# Mutating a helical minibinder against a YlxQ family RNA-binding protein

A leucine on a target helix marks the middle of this binding site. Other hydrophobic residues, including a phenylalanine on a second helix, lie nearby, with lysines, an arginine and an aspartate around them. The target is a YlxQ family RNA-binding protein from Bacillales, possibly a single domain of it, and the binder is an 83-residue minibinder.

Target sequence: MKKQSNWESILGLAQRAGKIISGEELVVREIRRKKARLVLLAGDASENTKKKITDKAHYYKVPVVFVDNRASLGHAIGKEHRVTAAVLDEGFANKLIAILGQ

Starting binder sequence: DEYFSKETLEEIKEDLEKFLENLAKEADSPEEFLNEAYSMIEFIYELMVKEKKFDASPEELYEFFKEAYEFAKRLKEEIEKKQ

Folding the sequences together gives this model.
Amino acid sequence: MKKQSNWESILGLAQRAGKIISGEELVVREIRRKKARLVLLAGDASENTKKKITDKAHYYKVPVVFVDNRASLGHAIGKEHRVTAAVLDEGFANKLIAILGQ
Amino acid sequence: DEYFSKETLEEIKEDLEKFLENLAKEADSPEEFLNEAYSMIEFIYELMVKEKKFDASPEELYEFFKEAYEFAKRLKEEIEKKQ
Repeated sequence: MKKQSNWESILGLAQRAGKIISGEELVVREIRRKKARLVLLAGDASENTKKKITDKAHYYKVPVVFVDNRASLGHAIGKEHRVTAAVLDEGFANKLIAILGQ
Repeated sequence: DEYFSKETLEEIKEDLEKFLENLAKEADSPEEFLNEAYSMIEFIYELMVKEKKFDASPEELYEFFKEAYEFAKRLKEEIEKKQ
């Protein structure tokens, strides 16, 4: 609980380090390329988008975590709204999973 | 590919300091704060060194991380004064 406020800061650092990509098409591409280490999904993404991204990530054994909404996710990476993003670095992915995952 | 320009390095410094400030607000103890702070600083240092895609001299990179460690120590001392 107390580490949830830090997920935005960690994601921002990952973005600055060039380890984040965002957008449905790019996220699916990096999952298929086996470069994605973690997928973030906004809780307010459509059910179709959630299913598409989750099914793809599970097929390629990439973990998925949910964040509150597209505004929070977008803001964390210096953009307006994003329904999904992928983390391309295992270290950042593990830190985010520890905070946002089960 | 990704580049760590001097502008990008300054942005990383600002975001790292924000992360450290937030961590200090939520830390249970000064020791827990410092352990987590150093872990993140060292992780970023290793990432930047491994990438070897930056527009900063070795001296500038050293100063960046020295300043980050010193900032974390000041935050730890502030936690100690509150407790």

All structures here are models, and every effect on binding comes from computation rather than experiment.

At the start, binder helix 1 lies along the target stretch from Lys2 to Arg16, while helix 2 reaches target Ile10, Gly91, Phe92 and Lys95. Each variant is built on the running best, initially the starting design, and compared with it. All mutations are in the binder.

## Lys53Arg

Lys53Arg is predicted to be neutral. The lysine, in a binder loop, has no consistent contact with the target, whereas the arginine hydrogen-bonds to the backbone of target Ala17. An exposed hydrogen bond competes with water, which may be why it adds little. The starting design remains the running best.

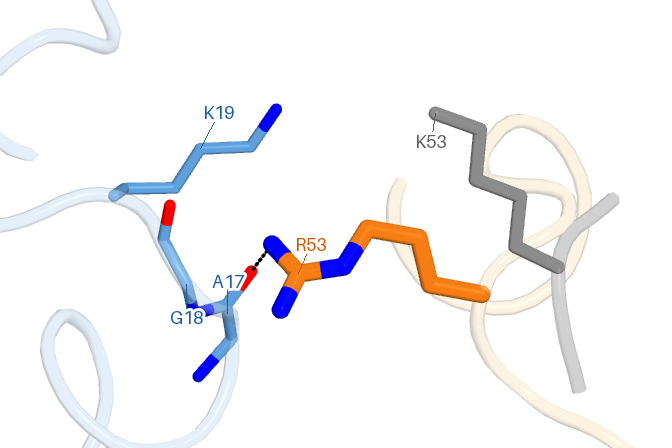
Lys53Arg near target Ala17, Gly18 and Lys19, with the old side chain in gray, the new one in orange and target residues in blue. In every panel, a dashed line is a polar contact in that particular model; the text goes by what most predictions agree on, which may be fewer bonds.

## Leu16Tyr

Leu16Tyr ranks worse and is dropped. The leucine, on helix 1, only grazes target Leu13, and with tyrosine the complex cannot be modelled reliably. So slight a contact does not explain the loss, though a large ring might disturb the binder's own helix packing.

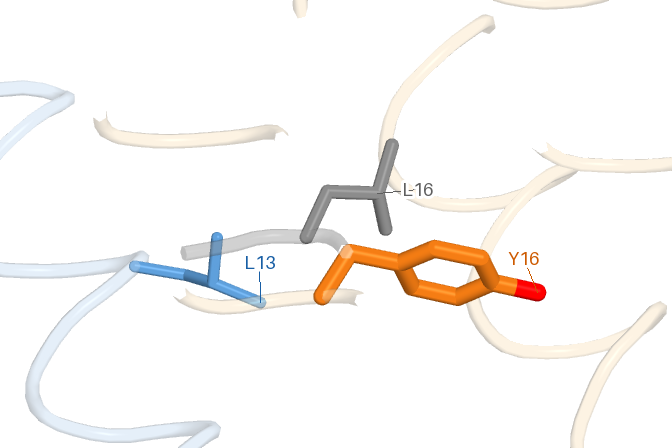
Leu16Tyr beside target Leu13.

## Phe19Tyr and Phe43Thr

Together, Phe19Tyr and Phe43Thr are predicted to be beneficial. On helix 1, Tyr19 keeps the phenylalanine's contacts with target Ser9, Ile10 and Leu13 but loses Asn6. On helix 2, Thr43 meets target Gly91, Phe92 and Lys95, as the larger ring did.

Their neighbors shift too. Binder Met40 gains target Leu13 and Phe92, Leu47 moves from Phe92 to Lys19, and Ile44 leaves Phe92. A smaller residue at 43 may let helix 2 settle differently, but neither mutation can be credited alone. Both enter the running best.

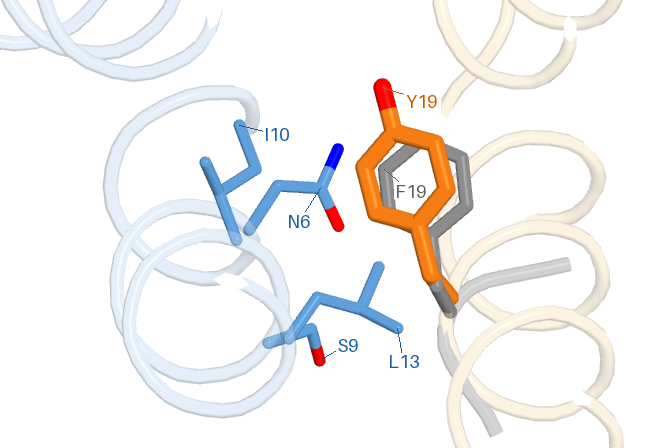
Phe19Tyr with target Asn6, Ser9, Ile10 and Leu13.

## Glu11Asp and Glu26Phe

The variant with Glu11Asp and Glu26Phe, both on helix 1, ranks lower. Asp11 preserves the salt bridge to target Arg16. Glu26 had rested against target Lys2 and hydrogen-bonded to Ser5, while Phe26 merely brushes Ser5. Binder Ile12 also loses touch with Arg16. An aromatic ring seems ill suited to this polar end of the site, although the shorter acid could contribute. Neither mutation is kept.

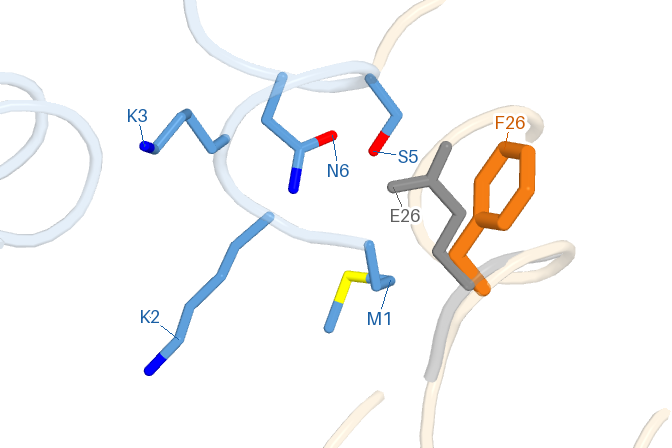
Glu26Phe near target Lys2, Lys3, Ser5 and Asn6.

## Asp15Phe and Thr43Arg

Combining Asp15Phe with Thr43Arg gives a poorer predicted binder. On helix 1, Asp15 touched target Leu13 and formed a salt bridge with Arg16; Phe15 lies against Gly12, Leu13 and Arg16 without that charge pairing. Arg43 gives up the threonine's packing against target Gly91, Phe92 and Lys95 for a salt bridge to Asp89, and binder Leu47 swings from Lys19 back to Phe92. Added bulk at either position could hinder a close fit. The running best is unchanged.

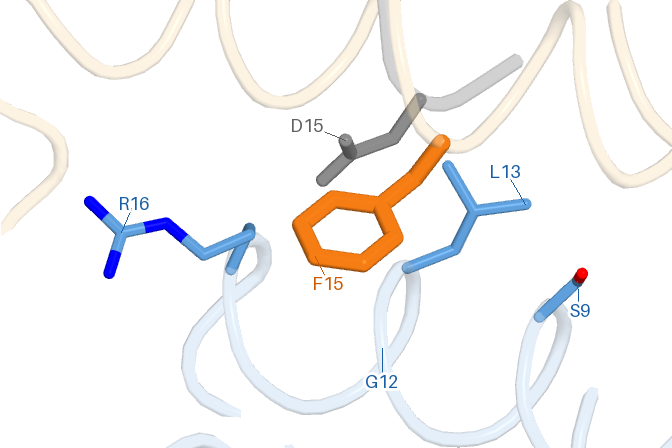
Asp15Phe with target Ser9, Gly12, Leu13 and Arg16.

## Thr43Phe and Lys76Ala

Thr43Phe with Lys76Ala is predicted to be deleterious. The threonine sat against target Gly91, Phe92 and Lys95, while Lys76, on helix 3, had no lasting target contact. The variant's binding position is uncertain. The result fits a preference for a small residue at 43, but losing Lys76 might also affect the binder itself. Both mutations are discarded.

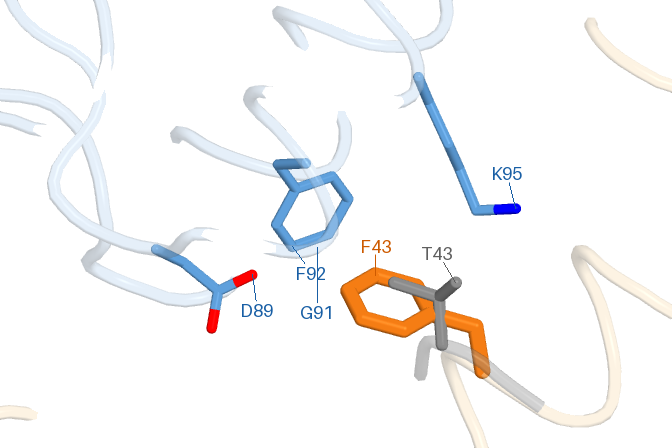
Thr43Phe with target Asp89, Gly91, Phe92 and Lys95.

## Ile12Val

Ile12Val is expected to make a weaker binder. The isoleucine on helix 1 leans against target Arg16, and with valine the prediction settles on no dependable arrangement. Valine is only one carbon smaller, so that extra reach may matter for meeting the target or supporting the binder's core. Ile12 stays.

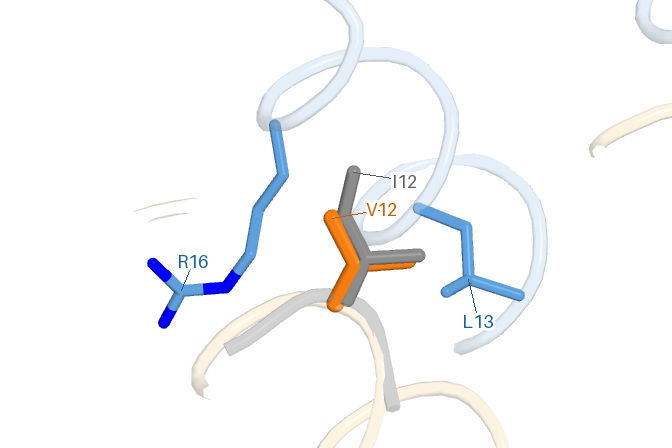
Ile12Val beside target Leu13 and Arg16.

## Asp15Ala

Asp15Ala ranks better. The alanine sits against target Leu13 and Arg16, giving up the aspartate's salt bridge to Arg16. Binder Glu11 loses its own bridge to that arginine, and Tyr19 its contact with Leu13.

This single mutation therefore improves the prediction despite the lost charge pairs. Alanine favors helices and avoids placing a carboxylate against a leucine, and its small size may let the two helices approach closely, which would also fit the earlier result with phenylalanine. Ala15 joins the running best.

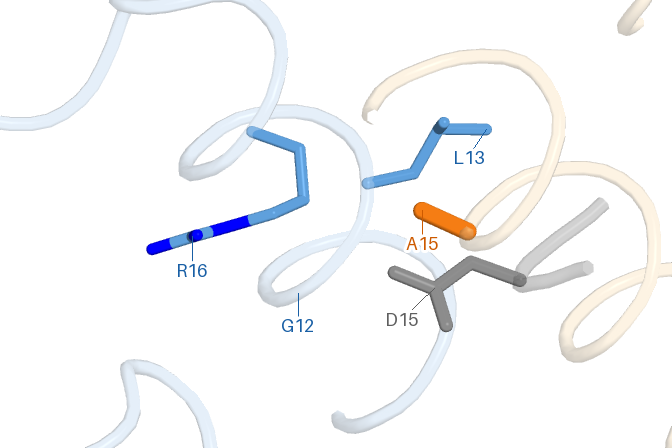
Asp15Ala with target Gly12, Leu13 and Arg16.

## Ile44Leu and Lys81Ala

Ile44Leu with Lys81Ala ranks about level with the running best. On helix 2, Ile44 contacts target Leu13, whereas Leu44 just skims Phe92, which binder Leu47 now also meets. Position 81, on helix 3, has no regular target contact with either side chain. Hydrophobic contact seems to be redistributed without net gain, and neither mutation is retained.

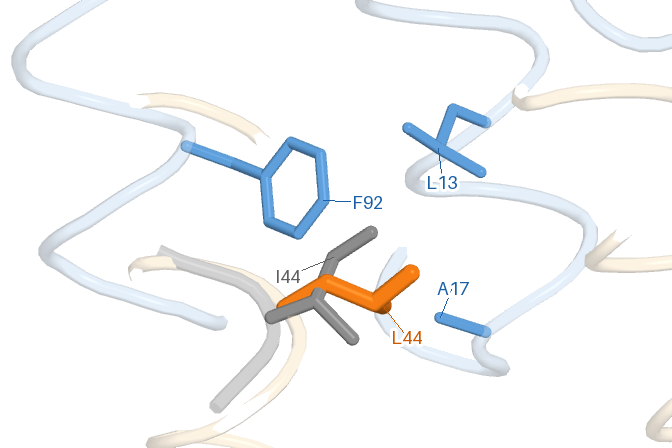
Ile44Leu among target Leu13, Ala17 and Phe92.

## Ala15Ile and Lys50Tyr

The pair Ala15Ile and Lys50Tyr ranks far worse. Ala15 fitted against target Leu13 and Arg16, and Lys50, on helix 2, formed a salt bridge with target Asp89. No trustworthy complex emerges for the variant. A branched isoleucine may crowd the space that suited alanine, and tyrosine cannot supply the lysine's charge, so either could be responsible. The pair is rejected.

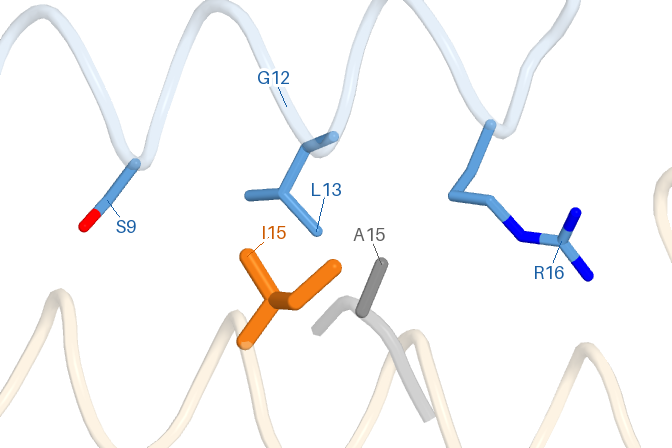
Ala15Ile with target Ser9, Gly12, Leu13 and Arg16.

## Ile44Leu

Ile44Leu on its own is predicted to be neutral. Here the leucine keeps the isoleucine's contact with target Leu13 and adds Phe92, while binder Glu51 comes close to the like-charged target Asp89. Repulsion might offset the added packing, or the two isomers may simply fill this space equally well. The running best keeps Ile44.

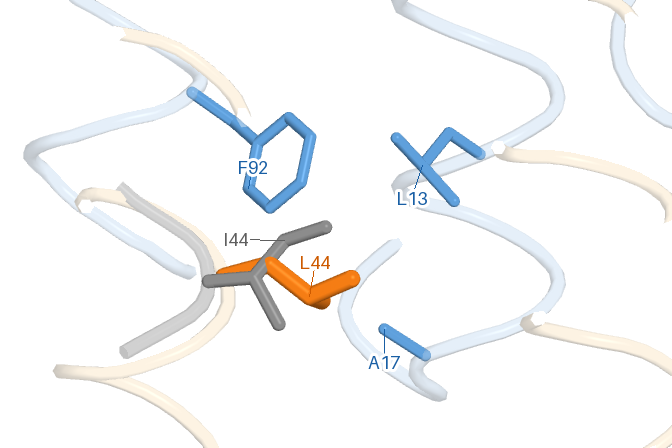
Ile44Leu with target Leu13, Ala17 and Phe92.

## Ser39Asp

Ser39Asp ranks lower and is set aside. The serine on helix 2 hydrogen-bonds to target Lys95, and the aspartate forms a salt bridge with the same lysine. The contacts alone do not explain the decline. One possibility is that stripping water from a carboxylate costs more than the charge pair returns.

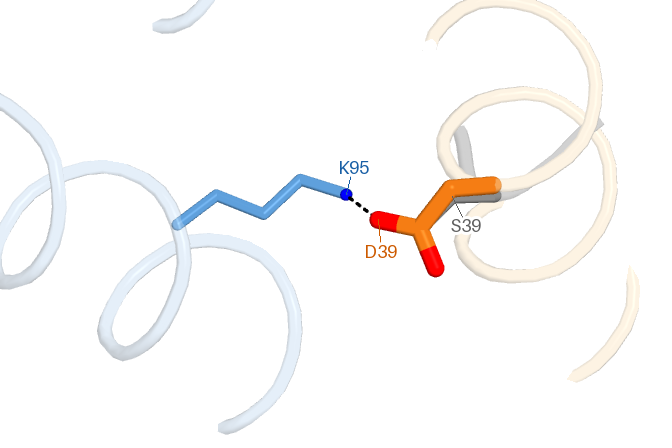
Ser39Asp beside target Lys95.

## Glu36Gln and Ile44Tyr

Glu36Gln with Ile44Tyr, both on helix 2, is expected to be a much weaker binder. Neither glutamate nor glutamine at 36 holds a target contact. Tyr44 keeps the contact with target Leu13, adds Ala17 and Phe92, and hydrogen-bonds to the Leu13 backbone. Binder Tyr19 gains Leu13 and Leu47 gains Phe92, but Ile12 loses Ala17 and Ala15 loses Leu13.

The large ring may wedge that part of helix 1 away from the target, although an effect of removing the charge at 36 cannot be excluded. Neither mutation goes forward.

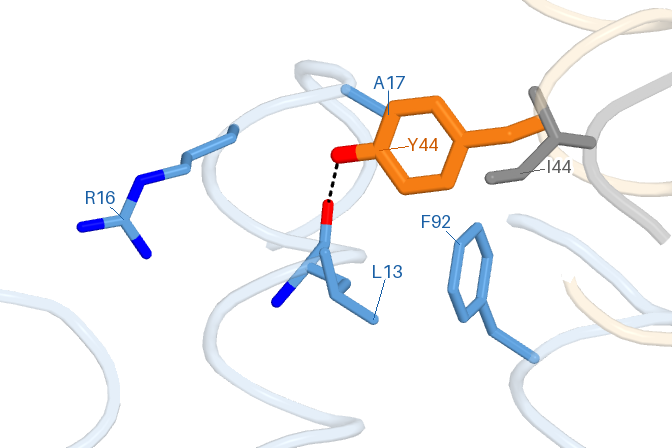
Ile44Tyr with target Leu13, Arg16, Ala17 and Phe92.

## Glu11Tyr and Ser39Glu

Glu11Tyr plus Ser39Glu is predicted to be strongly deleterious. In the running best, Glu11 makes only glancing contact with target Arg16, and Ser39 hydrogen-bonds to Lys95. The variant cannot be placed on the target with confidence. This echoes the result with aspartate at 39, but the tyrosine may share the blame. Glu11 and Ser39 remain.

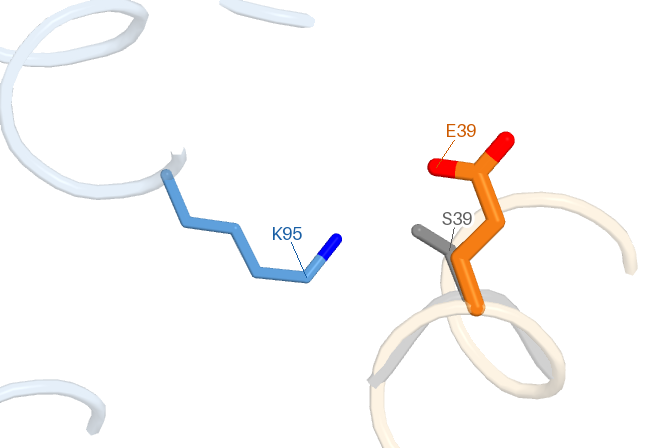
Ser39Glu beside target Lys95.

## Asp28Ser and Glu36Lys

The variant carrying Asp28Ser and Glu36Lys ranks much lower and is not kept. Neither Asp28, in a loop, nor Glu36, on helix 2, has a stable target contact, so direct contacts do not explain why the modelled complex becomes unreliable. Both mutations make the binder less negative, which could be unfavorable against a site rich in basic residues.

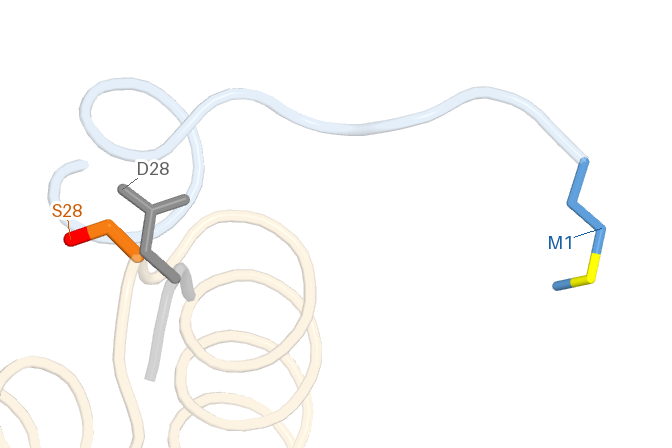
Asp28Ser near target Met1.

## Glu32Thr and Leu47Met

Glu32Thr with Leu47Met, both on helix 2, yields a better predicted binder. Position 32 makes no sustained target contact before or after. Leu47 rested against target Lys19, whereas Met47 spans Ala17, Lys19, Asp89 and Phe92. Its flexible, unbranched chain plausibly follows the surface where the target's helices and loops meet. That makes methionine the likelier contributor, though it is not tested alone. Both mutations pass into the running best.

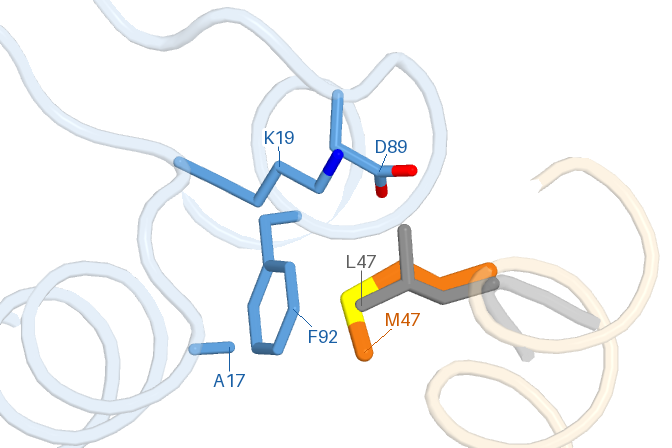
Leu47Met with target Ala17, Lys19, Asp89 and Phe92.

## Met40Trp

Met40Trp ranks far worse. The methionine on helix 2 nestles among target Ile10, Leu13, Phe92 and Lys95, and with tryptophan no credible binding mode is found. The rigid indole is probably too large for a space that a flexible chain already fills. Met40 is retained.

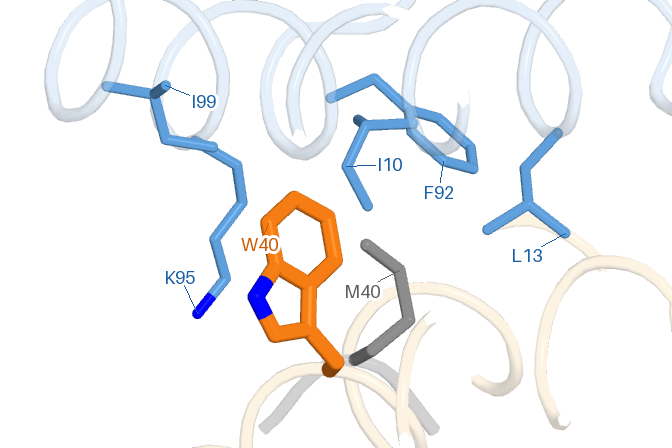
Met40Trp with target Ile10, Leu13, Phe92, Lys95 and Ile99.

## The overall best design

The best design carries Asp15Ala, Phe19Tyr, Glu32Thr, Phe43Thr and Leu47Met. It ranks far better than the start, and its interface is predicted with confidence.

Final binder sequence: DEYFSKETLEEIKEALEKYLENLAKEADSPETFLNEAYSMIETIYEMMVKEKKFDASPEELYEFFKEAYEFAKRLKEEIEKKQ

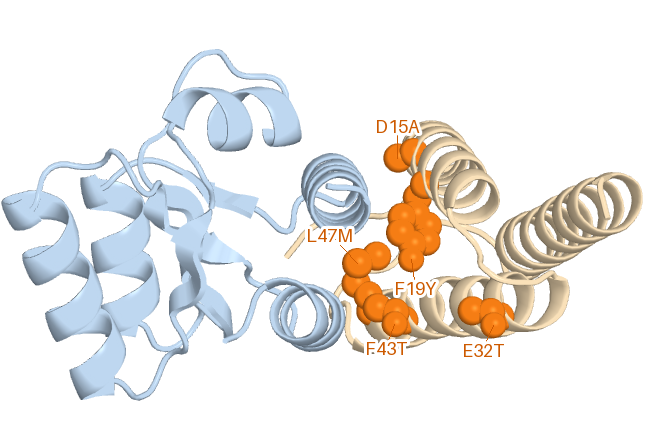
The final complex, with the target in pale blue, the binder in pale orange and side chains that differ from the start as orange spheres.

## What this target wants from a binder

The predictions favor close hydrophobic packing around target Leu13, extending to Ile10, Ala17 and Phe92. Helix 1 supplies Ile12 against Ala17, with Ala15, Leu16 and Tyr19 around Leu13. Position 15 does best with a small, uncharged side chain, while isoleucine outranks valine at 12 and leucine outranks tyrosine at 16.

On helix 2, the predictions favor flexible methionines at 40 and 47, both reaching target Phe92, and either isoleucine or leucine at 44. A compact threonine suits position 43, facing target Gly91 and Lys95. The support for Tyr19, Thr43 and Met47 comes from paired mutations.

Polar contacts line the edge. Binder Glu14, Glu26 and Glu51 form salt bridges with target Arg16, Lys2 and Lys19, respectively, while Asn22 hydrogen-bonds to target Ser9 and Ser39 to Lys95.

The predictions argue against tryptophan at 40 and an acid at 39. More tentatively, they disfavor bulky residues at 15, 43 and 44, an aromatic ring at 26 and a positive charge at 36. An added salt bridge or hydrogen bond is no guarantee of improvement here, and side chains sized to fit the hydrophobic center appear to matter more.